A phenylalanine on a loop, with methionines around it and a lysine nearby, marks the binding site on this target, a TfoX/Sxy family protein from Actinomycetes. The structures and effects described here are model predictions, none tested experimentally.

Target sequence: MGDDTADRIRAMLPVPWREKAMFGGLSFMVDDKMLLNVRRGGDLLVRVDPERSEKLVAEHGVAVAEMGAGRSMGPSWLTVPAEQFAGDEQLRVWLDEALAFNRQAVAHPRRRR

Starting minibinder, 85 residues: MSVREEFEKGLREALAKEGVTVTEEDIDNAWDLNNSSLPNHHFGDDNFSVEDFEEEDLEEFEETSEQIIAALVEYFKERQEEEQQ

Predicted starting complex, target first:
Amino acid sequence: MGDDTADRIRAMLPVPWREKAMFGGLSFMVDDKMLLNVRRGGDLLVRVDPERSEKLVAEHGVAVAEMGAGRSMGPSWLTVPAEQFAGDEQLRVWLDEALAFNRQAVAHPRRRR
Amino acid sequence: MSVREEFEKGLREALAKEGVTVTEEDIDNAWDLNNSSLPNHHFGDDNFSVEDFEEEDLEEFEETSEQIIAALVEYFKERQEEEQQ
């Protein structure tokens, strides 16, 4: 690996996790759902509550993630550039967002829209 | 019948249409991505079926799957092209 971002996440996660290489990056799986992926280029792909996506994009200047030919992965996935988690407090914000949604996702089917 | 089986069938059909070859590991990772993209889902339930969705959640599953499949097809296509250099 050699990526200190992954080491930072390992040190900060307050719950059990598994790691899985996928799509050229390293995914952190919590309760068998992807929490985030550390991408090859150093950005994070973070799974978030889609209802919070627009606010997070506007507030932090991040973007809905894209894959292949610039295709959107949908509002549940944000790309967070390295400068947006350079400090540990910033990284914790993103981990908390992802963990909050990860916990919601197991409780009860959600109404859409 | 399972939501996983339906997703994998759709992905394989779309990949075949574009002449893109993938591994079984790629398919497994694609499912993990799609399953993790749903706002309403049950962790660890590989037997989750369309009957377990409320009607509106089924529509979201179908829309999410279509979006993810389209993105993955282009990703795998680009990867295949890079391997050919």
């Amino acid at each position: 690996m050699g990526d200190d971002t992954a080491d930072r996440i390992r040190a900060m996660l307050p719950v059990p996790w598994r790691e899985k290489a996928m799509f050229g990056g390293l995914s952190f799986m919590v309760d068998d759902k992807m929490l985030l992926n550390v991408r090859r280029g150093g950005d994070l792909l973070v799974r978030v509550d889609p209802e919070r996506s627009e606010k997070l994009v506007a507030e932090h200047g991040v973007a809905v993630a894209e894959m292949g030919a610039g295709r959107s992965m949908g509002p549940s996935w944000l790309t967070v550039p390295a400068e947006q988690f350079a400090g540990d407090e910033q990284l914790r914000v993103w981990l908390d967002e992802a963990l909050a949604f990860n916990r919601q996702a197991v409780a009860h089917p959600r109404r859409r829209r | 019948m399972s939501v996983r089986e339906e997703f994998e069938k759709g992905l394989r059909e779309a990949l075949a249409k574009e002449g893109v070859t993938v591994t079984e590991e790629d398919i497994d990772n694609a499912w993990d991505l799609n399953n993790s993209s749903l706002p309403n889902h049950h962790f660890g339930d590989d037997n989750f079926s369309v009957e377990d969705f409320e009607e509106e959640d089924l529509e979201e599953f179908e829309e999410t799957s279509e979006q993810i499949i389209a993105a993955l097809v282009e990703y795998f296509k680009e990867r295949q092209e890079e391997e050919q250099q």

Each candidate adds binder mutations to the reference, the best design so far.

Binder loop residue N40 has no steady target contact. Does N40E compromise binding? No, predicted binding is intact, and the start remains the reference. The glutamate only grazes target K33, probably too lightly to matter.

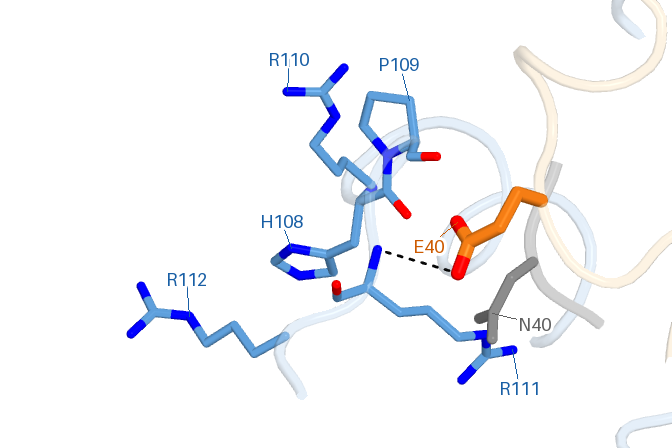
N40E with target H108 through R112, showing the old side chain in gray, the new in orange and target residues in blue. Throughout, dashed lines are the polar contacts of just the one model drawn; some don't hold up in repeat predictions, and the text doesn't count them.

Binder S36 hydrogen-bonds to the target's M34 backbone and R47 and rests against W77, while H42 brushes target P109. Should S36N/H42Q keep, gain or lose binding? It is likely to lose binding. No reliable pose emerges, and neither mutation can be blamed alone.

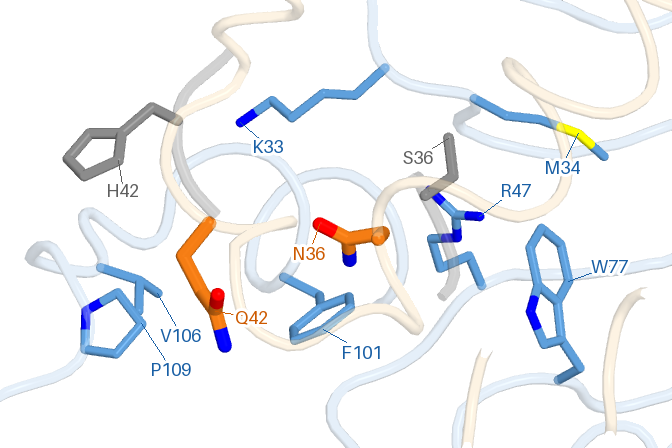
S36N/H42Q with target M34, R47, W77 and P109.

Binder N29, in helix 2, hydrogen-bonds to target K20 and lies against M22 and F23. Is N29L predicted to bind less well than the reference? Yes, far less well. Its placement is uncertain, but leucine is similar in size and cannot make that hydrogen bond, suggesting that polarity matters here.

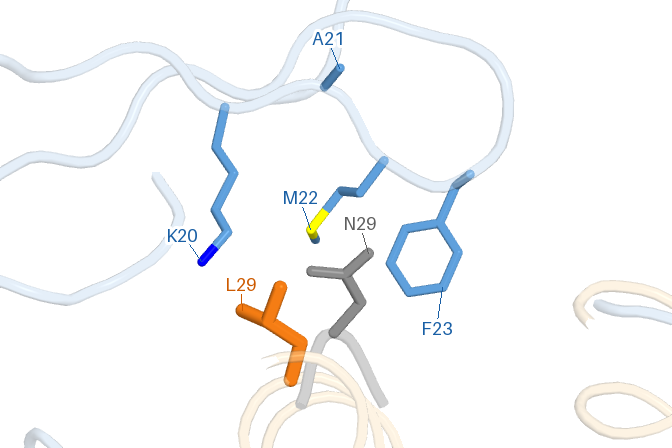
N29L with target K20, M22 and F23.

N29W/F61W replaces the same asparagine and a helix 3 phenylalanine with no steady target contact. Is binding tighter, looser or the same? Far looser, by prediction. No dependable pose is available; lost pairing with target K20 and added bulk are plausible causes.

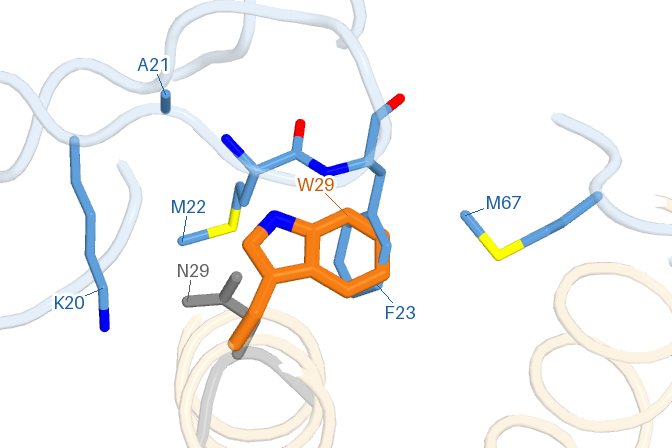
N29W, laid onto the earlier design's pose, with target K20, M22 and F23.

N29Q/F43K lengthens that asparagine and replaces a loop phenylalanine touching target K33. True or false: this candidate and the reference bind about equally? False; predicted binding is far worse. The pose is unresolved. An amide may need the right reach to serve target K20, although F43K could also contribute.

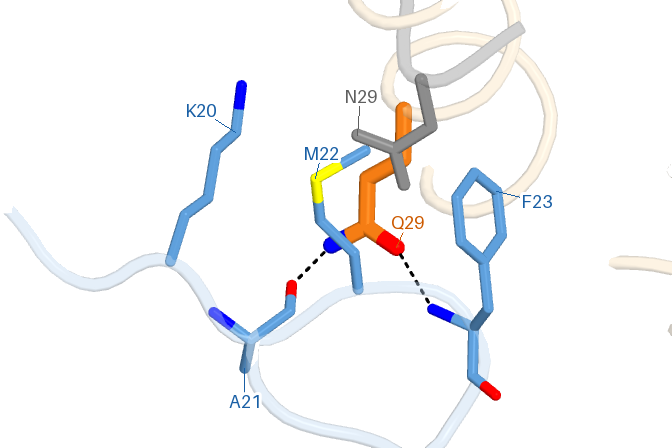
N29Q with target K20, M22 and F23.

Binder L33 nestles among target F23, M67, M73 and W77, while binder E56 has no steady partner. Does L33K/E56A damage the interface? Yes, binding likely suffers greatly. No convincing pose forms. Burying a charge in that greasy pocket is the probable cost, though the mutations are not separated.

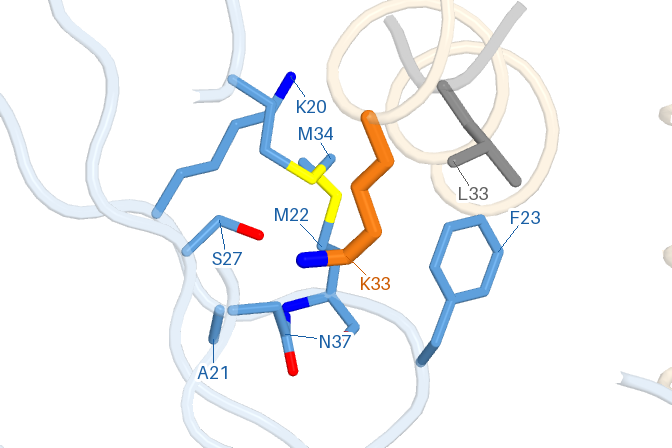
L33K, laid onto the earlier design's pose, with target M22, F23 and M34.

In helix 3, binder Q67 skims target S72, M73 and G74, and binder E74 meets target G68, A69 and R71. Does Q67R/E74Q compromise binding? It doesn't; predicted binding strengthens greatly, and this becomes the reference. The arginine settles against the stretch previously skimmed, the glutamine keeps target G68 and R71, and binder A71 gains target M67. Longer reach and altered charge may both help.

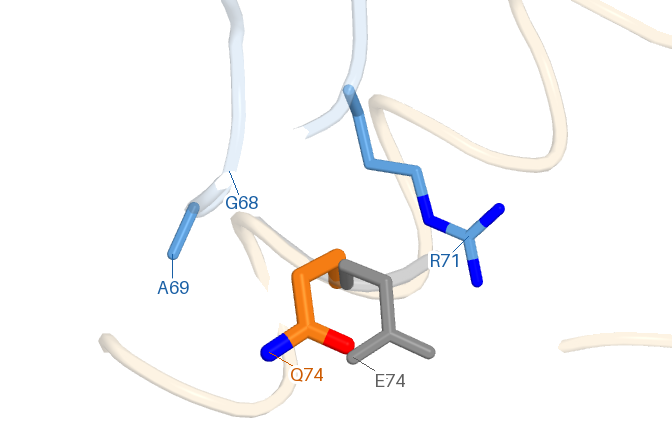
E74Q with target G68, A69 and R71.

Binder D32 forms a salt bridge with target K20 and touches M29; binder F53 leans on target P109. Is D32I/F53V expected to keep, gain or lose binding? It likely gains, and both mutations carry forward. I32 contacts target K20, M22, M29 and M34, while the V53 backbone hydrogen-bonds to target R112. Binder E25 replaces D28 in bridging to K20. Covering methionines with a hydrophobic side chain plausibly helps, though either mutation could be responsible.

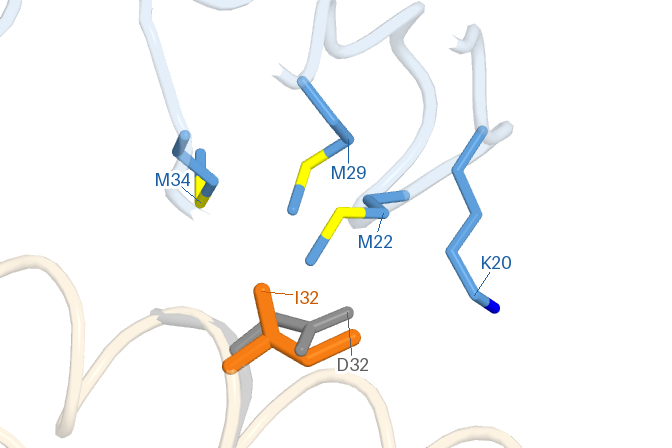
D32I with target K20, M22, M29 and M34.

In this reference, binder E56 in helix 3 forms a salt bridge with target R110. Does E56L bind less well? Yes, according to the prediction. Leucine finds no steady partner, and binder H42 and F43 lose contacts with target K33, A107 and P109. The charge pair may help hold the neighboring loops together.

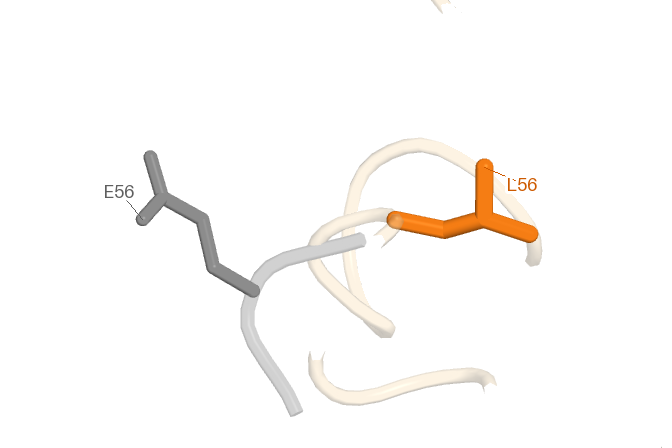
E56L, with the old binder laid onto the new pose.

Binder loop residue H41 sits against target A107 and P109. What is the verdict on H41I: tighter, looser or the same? Tighter, as modelled, making this the reference. Isoleucine keeps only P109, whose nonpolar ring may suit it better. Elsewhere, binder D28 takes target K20 back from E25, and some contacts with target R110 and R112 lapse, so contacts alone do not explain the gain.

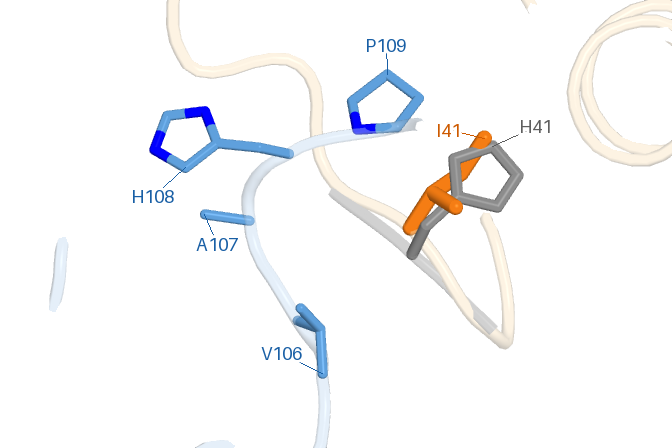
H41I with target A107, H108 and P109.

Binder L38 hydrogen-bonds through its backbone to target R47; binder Y75 touches target F23 and M67 and hydrogen-bonds to the F23 backbone. Is it true that L38A/Y75A binds about as well as the reference? No, it is predicted to bind worse. A38 preserves the backbone bond, but A75 retains only M67. Despite new contacts elsewhere, losing the tyrosine's ring and hydroxyl seems the likelier cause.

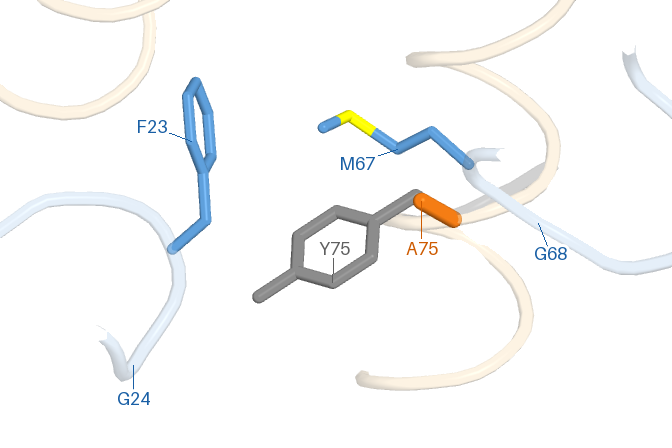
Y75A with target F23 and M67.

Binder S36 hydrogen-bonds to target M34 and R47, and binder Q74 adjoins target G68 and R71. Would S36F/Q74T damage the interface? Yes, binding likely suffers badly. Phenylalanine touches target K33, M34 and R47 but forfeits the M34 hydrogen bond, while threonine adds one to R71. Binder I32 and L38 also lose contacts, suggesting that the ring crowds its neighbors.

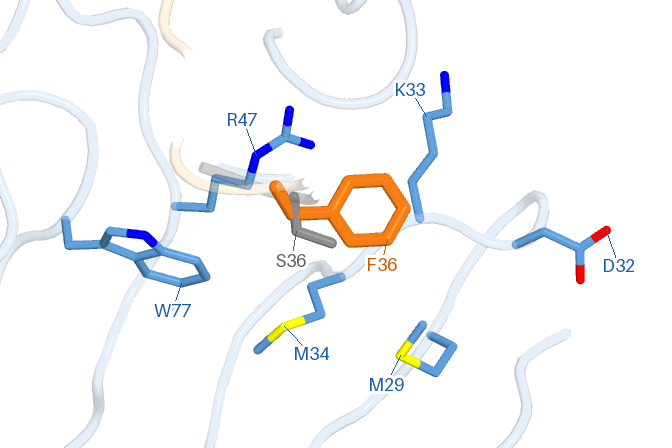
S36F with target K33, M34, R47 and W77.

Binder N29 still hydrogen-bonds to target K20, and I41 rests on target P109. Does N29Y/I41W compromise binding? Yes, predicted binding weakens. Both aromatics preserve the earlier packing, but K20 loses that hydrogen bond and its salt bridge with binder D28, which may explain the decline.

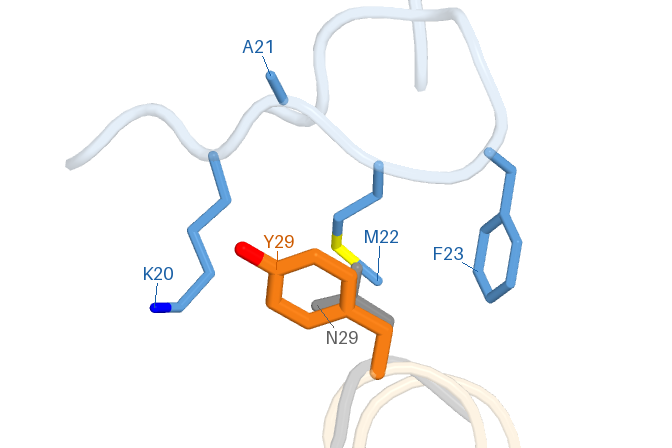
N29Y with target K20, M22 and F23.

Binder L33 fills its pocket, now including target M34, while loop residue F48 covers target P109 and R111. Should L33V/F48Q keep, gain or lose binding? A loss is likely. Valine reaches only target F23, and glutamine makes no lasting contact. Thinner packing at either site could account for it.

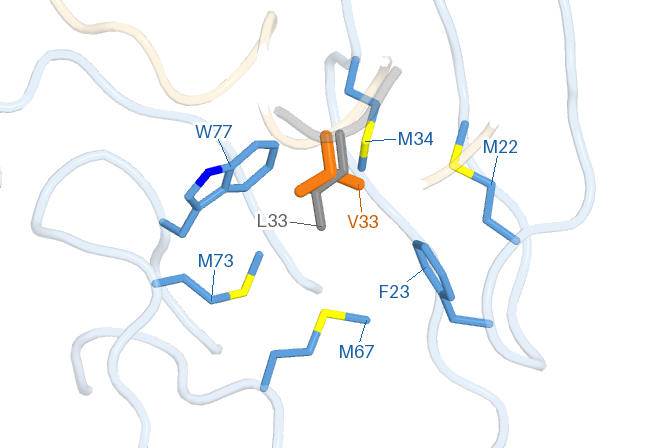
L33V with target F23, M34, M67, M73 and W77.

L33Y/S36N enlarges both that pocket leucine and the serine bonded to target M34. Does it bind less well than the reference? Yes, predicted binding is far weaker. Tyrosine adds target M22 and L45 but loses W77, and asparagine keeps the serine's hydrogen bonds, adding another to target R47. However, binder I32 loses target M29, and binder R67 loses target S72 and M73. Extra bulk may wedge the surfaces apart.

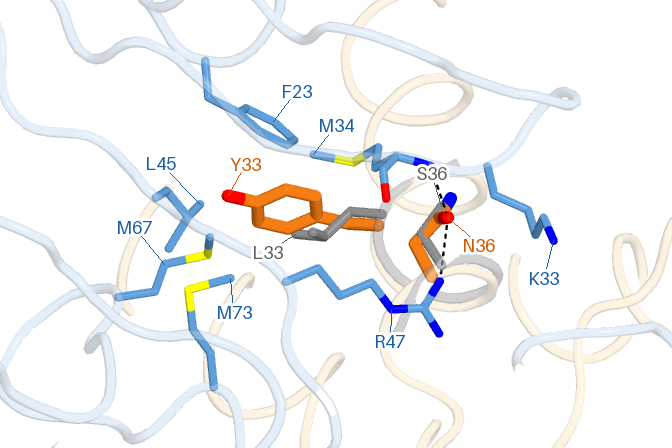
L33Y/S36N with target F23, M34, L45 and R47.

Binder N29 pairs with target K20, and loop residue E54 touches target R110. Is N29D/E54S tighter, looser or the same? About the same in the prediction, so the reference stands. Aspartate forms a salt bridge with K20 as binder D28 loses its own, possibly an even trade. Serine keeps R110 and adds a backbone hydrogen bond to it.

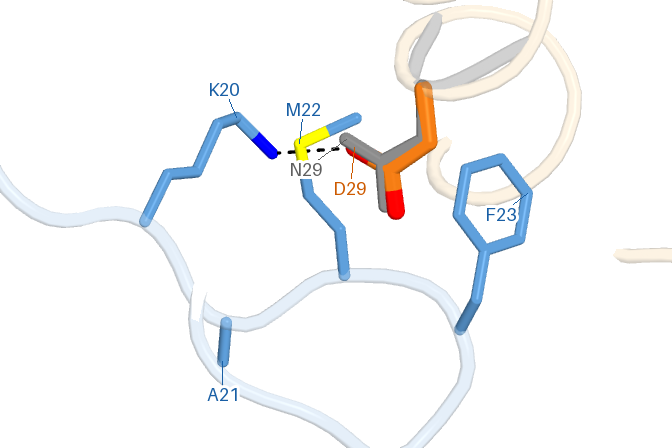
N29D with target K20, M22 and F23.

The best design overall carries D32I/H41I/F53V/Q67R/E74Q and is predicted to bind far better than the start.

Its sequence: MSVREEFEKGLREALAKEGVTVTEEDIDNAWILNNSSLPNIHFGDDNFSVEDVEEEDLEEFEETSERIIAALVQYFKERQEEEQQ

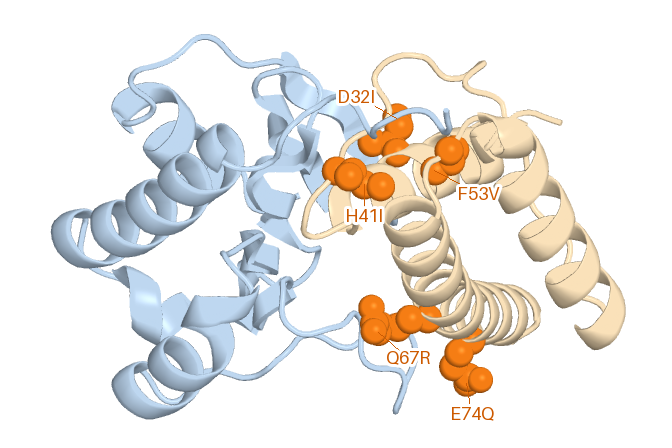
The final complex, with the target pale blue, the binder pale orange and side chains differing from the start as orange spheres.

The predictions favor a closely fitted helix 2 on the binder: a short polar residue at 29, asparagine or aspartate, for target K20; leucine at 33 for the pocket beside target F23; and a small serine at 36 for the target's M34 backbone. Isoleucine at 32, favored together with valine at 53, covers the target's methionines.

In helix 3, they favor arginine at 67 paired with glutamine at 74 along the target's G68–G74 loop, and tyrosine at 75 against target F23. In the binder loop, isoleucine at 41 and probably phenylalanine at 48 suit target P109. Many of these preferences rest on paired mutations. With that caution, the predictions argue against long or nonpolar residues at 29, a charge or size change at 33, bulk at 36, leucine in place of the glutamate at 56, and removing the ring at 75.